The target is a tetratricopeptide repeat protein from Nitrososphaerota.

Target sequence: MDCRLIEGEMGGECVERAGRSMWMLSEREFFKGFMNEIGGDLEDAVNQYLLDAEKCRREGRNIYASISYASAARCMKILGDYERAAKCYLMAANMLRALPSRYYGADRFIRERVSSYVIEALKLLATLSERD

Starting minibinder: DDEEFEKALKAVEKFLKRFEKFDKFLEKNRDEDYDDDDDDDRRRRRRRGITEKLIEEVFDSSDVLDDALDKYRRRRRRR

Computed backbone of the complex, before any changes:
Amino acid sequence: MDCRLIEGEMGGECVERAGRSMWMLSEREFFKGFMNEIGGDLEDAVNQYLLDAEKCRREGRNIYASISYASAARCMKILGDYERAAKCYLMAANMLRALPSRYYGADRFIRERVSSYVIEALKLLATLSERD
Amino acid sequence: DDEEFEKALKAVEKFLKRFEKFDKFLEKNRDEDYDDDDDDDRRRRRRRGITEKLIEEVFDSSDVLDDALDKYRRRRRRR
């Protein structure tokens, strides 16, 4: 996979200030999700974050997949799609619960993050129930 | 606002660097279970400690990024 030169999409100044190492990572859909989110294109941001989460899951990068799912869920929440957002927060939690045992040194941080994602999902579902 | 945009850019750059740092650590240490000649318990405890610190840095930087995005959005939507 070659380094792709990304020019002119946002304005050369912002792209160049992000640095070359960041542009090598910009092939990841997470950065594209970030660019869409900051530009106000939240539906496109959701799509890119979900693509990154699925790619990370297939690569076995569960922590990054969880962060990408949570980022998609945040955008879904802002769009008002609480059902999808809750499902995505649960996907993020599931990615962390699937971590291999070699992450034992971080179990406290993992459990705390799982709880946080589950709590967010429950809050969103509770809000939907009140509207009914 | 250019200031809040720059903060968000710095936050995503920091997150992506923490992403790369953790990836490099995992790749470098994937074969460490193969070496059994001495002090395996101390080496494993240090590896767990480094892993925990790196994971915390990844989550912390992602939280900073989330906050910067929220602040940028609120600034752009101010009515």

All structures and effects on binding described here come from computed models of the complex, not from measurements.

What happens when the starting binder takes F19V, F22I and T51N? It is predicted to bind far worse. Binder Phe19 lay against target Arg28 and Tyr64, Phe22 against target Ile63, Tyr64 and Tyr103, and Thr51 against target Tyr103. The variant cannot be placed reliably, perhaps because smaller side chains cover this aromatic patch poorly.

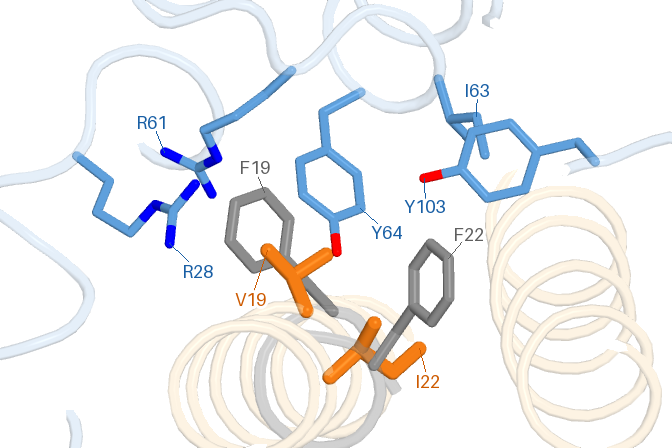
F19V and F22I, with old side chains in gray, new ones in orange, and target Arg28, Arg61, Ile63, Tyr64 and Tyr103 in blue. Only one of the repeated predictions is pictured each time, with dashes for its possible hydrogen bonds; the description keeps to bonds found in a majority of the models.

How do F15I and D63F fare? The prediction hardly changes, so the start remains the running best. Binder Ile15 keeps target Phe30 and trades Ile67 for Tyr64, while binder Phe63 gives up a salt bridge and only grazes target Arg113. New contacts from binder Leu16 and Phe19 may offset the losses.

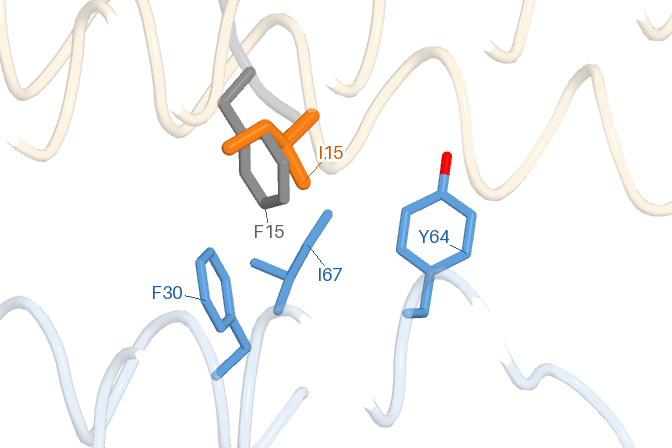
F15I beside target Phe30, Tyr64 and Ile67.

What about F5Y, L26I and D66L? The calculation strongly disfavors them. Binder Phe5 rested on target Ile38, while Leu26 and Asp66 only brushed target Tyr103 and Arg74, respectively. These modest contacts do not explain why the variant finds no dependable binding position.

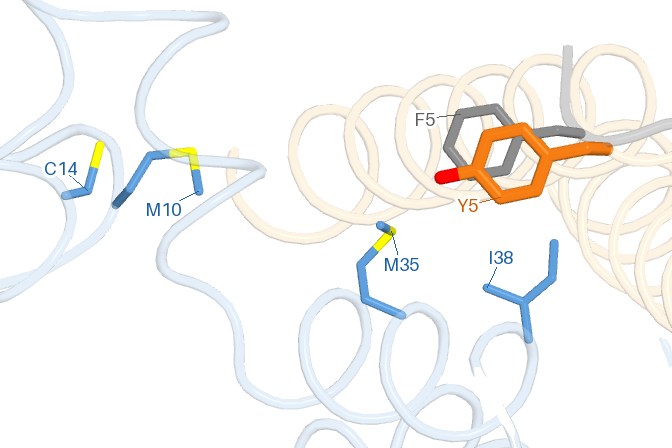
F5Y near target Met10, Cys14, Met35 and Ile38.

What follows from A8I, D66T and Y72V? The modelled interface deteriorates sharply, leaving the binder's position uncertain. Binder Ala8 sat against target Phe34, where isoleucine may be too bulky, and Tyr72 reached target Ile38, where valine may be too short. Neither effect can be separated from that of D66T.

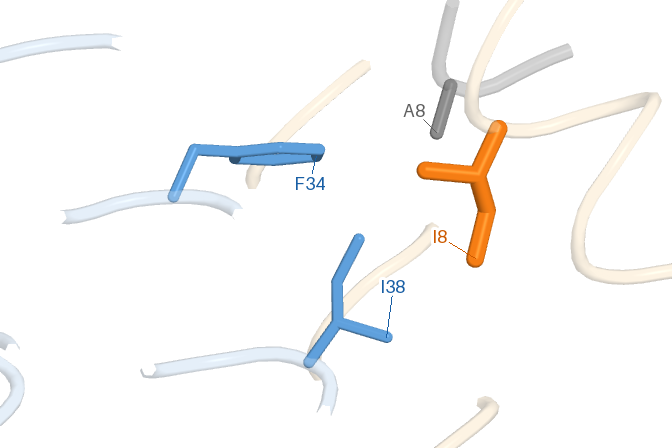
A8I next to target Phe34 and Ile38.

Does pairing F5Y with E52G make a difference? Predicted binding is about the same, and neither is kept. Binder Tyr5 meets target Ile38 as phenylalanine did. Binder Gly52 lacks the side chain that lay on target Ala106 and Phe109, which suggests those contacts contribute little in this design.

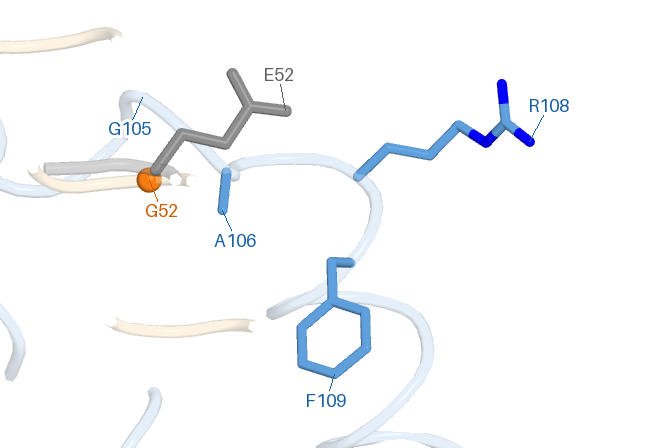
E52G with target Gly105, Ala106, Arg108 and Phe109.

What do E6D and Y72I do? This variant is expected to bind far worse, and its placement is unreliable. Binder Glu6 had no lasting contact with the target, whereas Tyr72 leaned on target Ile38. Losing the long aromatic side chain is the likelier cause, though aspartate also suits helices less well than glutamate.

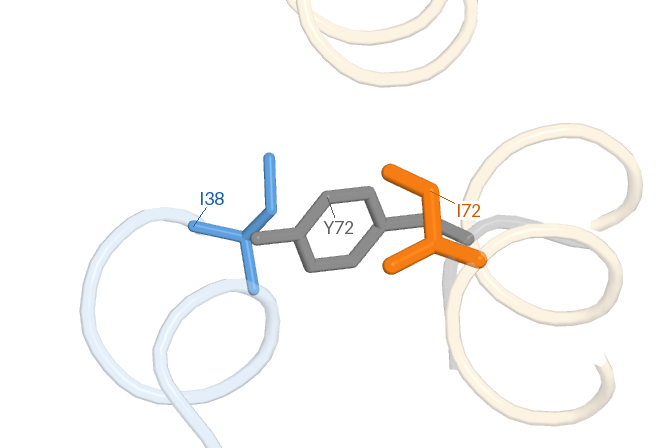
Y72I opposite target Ile38.

And F59Y together with Y72D? The pair is heavily disfavored by the calculation, and no trustworthy complex emerges. Binder Phe59 nestled among target Ile63, Ile67, Leu96 and Arg113, a largely oily site where a hydroxyl may be costly to bury. Binder Asp72 would also offer a charge to nonpolar target Ile38.

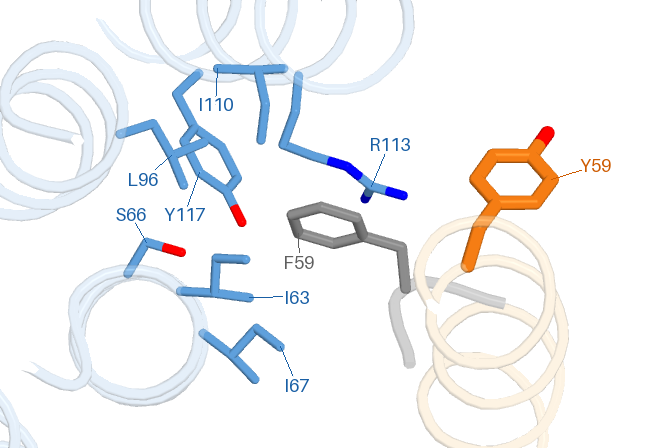
F59Y laid onto the earlier design's pose, among target Ile63, Ile67, Leu96 and Arg113.

How does the binder respond to R48Q and D63N? It is predicted to bind better and becomes the running best. Binder Asn63 exchanges a salt bridge with target Arg113 for a hydrogen bond, and the backbone of binder Phe59 gains a bond to that arginine. Binder Gln48 touches target Gly105 more lightly than arginine did. Neutral partners seem to suit Arg113, although either replacement could account for the gain.

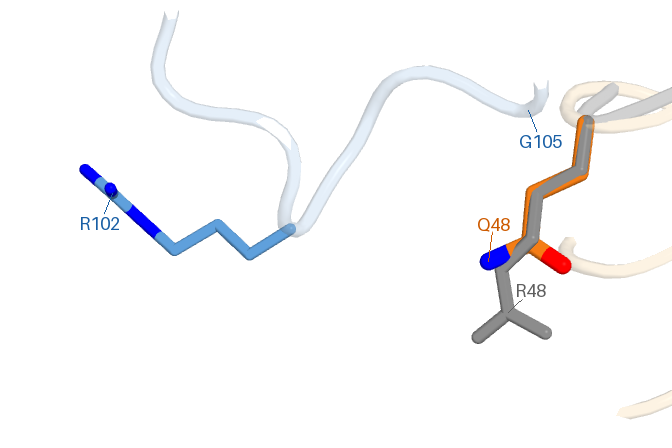
R48Q near target Arg102 and Gly105.

What if L9F, F59Y and D66P are added? Predicted binding falls steeply, with no well-defined arrangement. Binder Leu9 touched target Phe31, Phe59 sat by target Ile63 and Ile67, and Asp66 formed a salt bridge with target Arg74. Proline cannot make that bridge and may distort the helix, while the other replacements may crowd their sites.

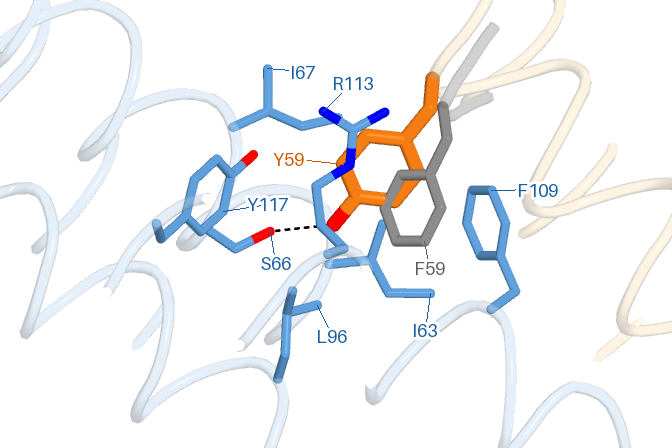
F59Y surrounded by target Ile63, Ile67, Phe109 and Arg113.

Where do E13D, E52Y and L69Y lead? The modelled interface deteriorates badly, and the docking becomes uncertain. Binder Glu13 had no steady partner, but Glu52 lay along target Gly105, Ala106 and Phe109, and Leu69 against target Phe34 and Glu37. A tyrosine ring may be too large for either site.

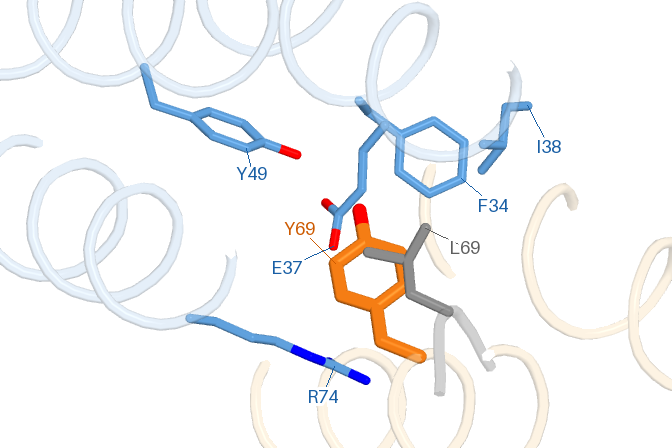
L69Y with target Phe34, Glu37, Ile38 and Arg74.

What comes of L26P and N63D? The calculation strongly disfavors the variant and cannot settle its position. Binder Asn63, bonded to target Arg113, reverts to an aspartate that the starting design accommodated. Binder Leu26 had no regular target contact, so suspicion falls on proline disrupting the first helix.

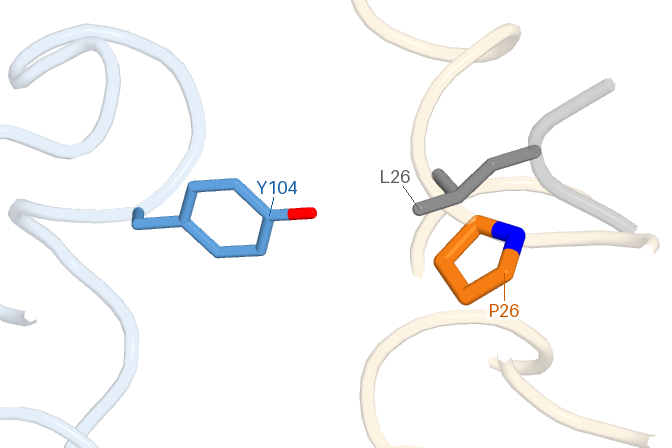
L26P near target Tyr104.

How about F5Y with R47F? The modelled interface improves, and both are carried forward. Binder Tyr5 stays on target Ile38, while Phe47 reaches target Tyr103 and Tyr104, which arginine did not engage. Hydrogen bonds also appear from binder Gln48 to the backbone of target Arg102, and from binder Thr51 and Glu52 to that of target Tyr104. The new aromatic contact plausibly steadies this region, though R47F is not tested alone.

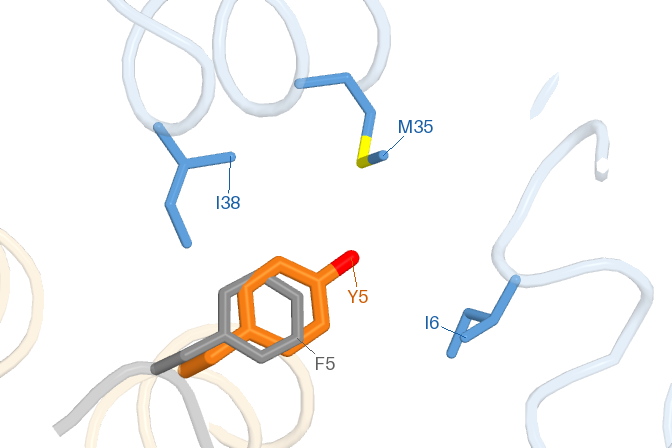
F5Y beside target Ile6, Met35 and Ile38.

What is the effect of L9I, E52D and R76V? Binding is predicted to be far worse. Binder Ile9 retains target Phe34, but Asp52 bonds to the backbone of target Ala106 in place of Tyr104, and Val76 loses arginine's bond to the backbone of target Ile38. The binder shifts and its Phe47 leaves both target tyrosines, which may explain much of the decline.

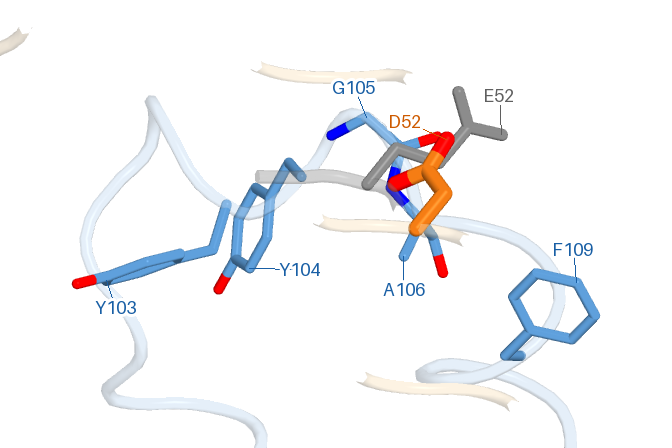
E52D alongside target Tyr103, Tyr104, Gly105, Ala106 and Phe109.

How do E20G, Y72H and R76G compare with the running best? They are disfavored by the calculation. Binder His72 still touches target Ile38, but the glycines give up contacts with target Met24 and the Ile38 backbone. The binder moves, parting its Phe47 from target Tyr104. Glycine's flexibility may also loosen both helices.

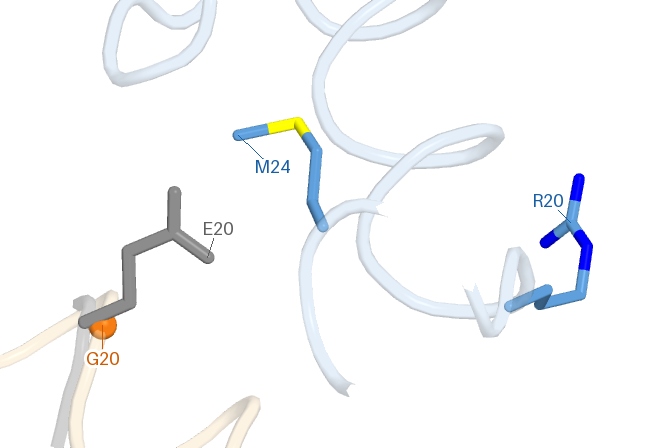
E20G facing target Arg20 and Met24.

What happens with F15Y, F19E and E56K? The calculation favors this variant, making it the running best. Binder Glu19 forms a salt bridge with target Arg28, stays against target Tyr64 and bonds to it through the backbone. Binder Asp23 gains a hydrogen bond to the same tyrosine. Binder Tyr15 keeps target Phe30 and Ile67, and Lys56 keeps target Phe109. The new charge pair is a plausible cause, but the three replacements are not separated.

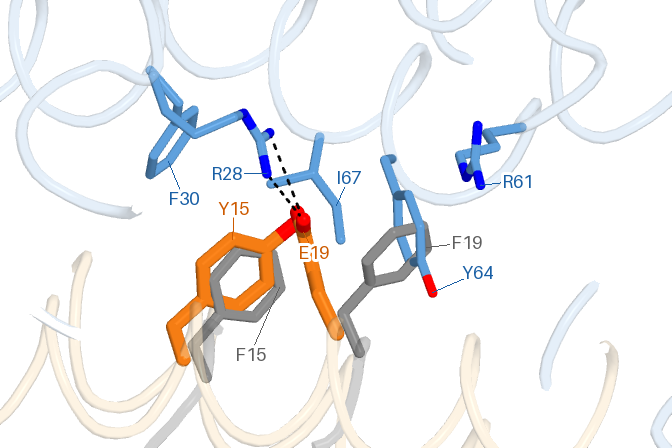
F15Y and F19E with target Arg28, Phe30, Arg61, Tyr64 and Ile67.

Do L9M, D35P and I55V change the picture? The modelled interface holds about level, and they are not adopted. Binder Met9 covers target Phe31 and Phe34 as leucine did, and Pro35 lies in a binder loop with no steady target contact. Binder Val55 keeps target Ile63 and Ala106. Hydrogen bonds to the backbone of target Tyr104 disappear, possibly balanced by new packing nearby.

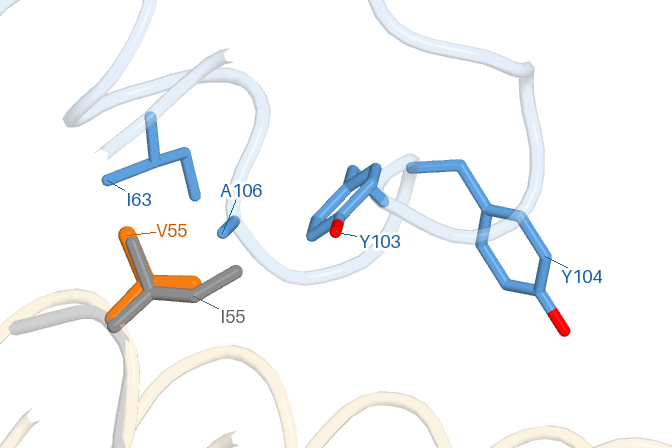
I55V among target Ile63, Tyr103, Tyr104 and Ala106.

What results from S62D and R76K? The variant is predicted to bind far worse and has no convincing placement. Binder Ser62 fitted against target Ile67 while hydrogen bonding to target Arg113, whereas binder Arg76 only skimmed target Ile38 and Gly39. Despite the nearby positive charge, aspartate may be too large or too costly to bury beside Ile67.

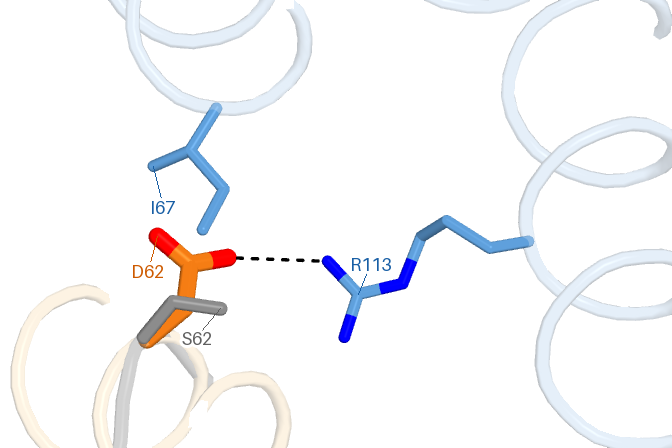
S62D with target Ile67 and Arg113.

How do L16Q and L65F turn out? The modelled interface deteriorates. Binder Gln16 loses leucine's contacts with target Leu25 and Phe31, probably because a polar amide suits this greasy patch poorly. Binder Phe65 retains target Phe30 and Phe34, but its bulk could also contribute, as binder Phe59 slips off target Ile67.

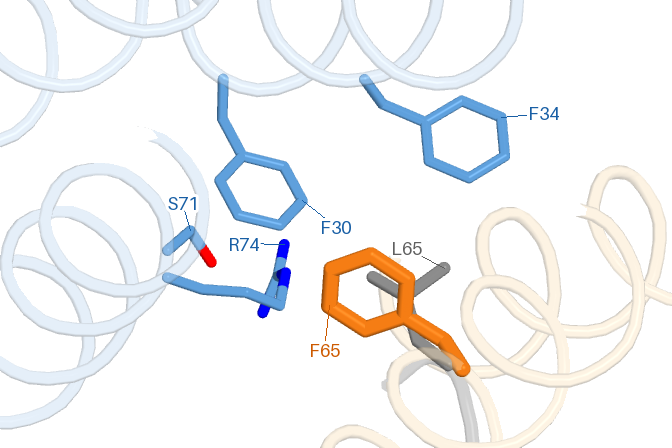
L65F near target Phe30, Phe34, Ser71 and Arg74.

The best design overall carries F5Y, F15Y, F19E, R47F, R48Q, E56K and D63N. It is predicted to bind far better than the start, with a confidently modelled interface.

Final sequence: DDEEYEKALKAVEKYLKREEKFDKFLEKNRDEDYDDDDDDDRRRRRFQGITEKLIKEVFDSSNVLDDALDKYRRRRRRR

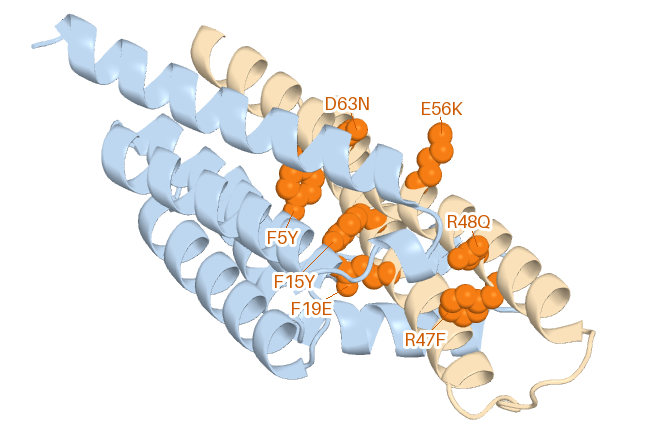
The whole final complex, with the target in pale blue, the binder in pale orange and side chains that differ from the start as orange spheres.

For this target, the predictions favor two helices presenting a broad nonpolar face. Binder Ala8, Leu9, Val12, Leu16, Leu65 and Leu69 cover the patch around target Phe30, Phe31 and Phe34, and binder Phe59 sits by target Ile63 and Ile67. Aromatic rings at binder positions 5 and 72 meet target Ile38, while another at 47 meets target Tyr103.

Around this face, the models favor matched polar groups: binder Glu19, Asp23 and Asp66 opposite target Arg28, Arg61 and Arg74, respectively, and neutral Ser62 and Asn63 beside target Arg113. Binder Gln48, Thr51 and Glu52 bond to the target backbone at Arg102 and Tyr104.

Because replacements came in groups, the cautions are inferences. The calculation tends to disfavor proline within the binder's helices, tyrosine at 59, a charge at 62, a polar side chain at 16 and anything smaller than tyrosine at 72.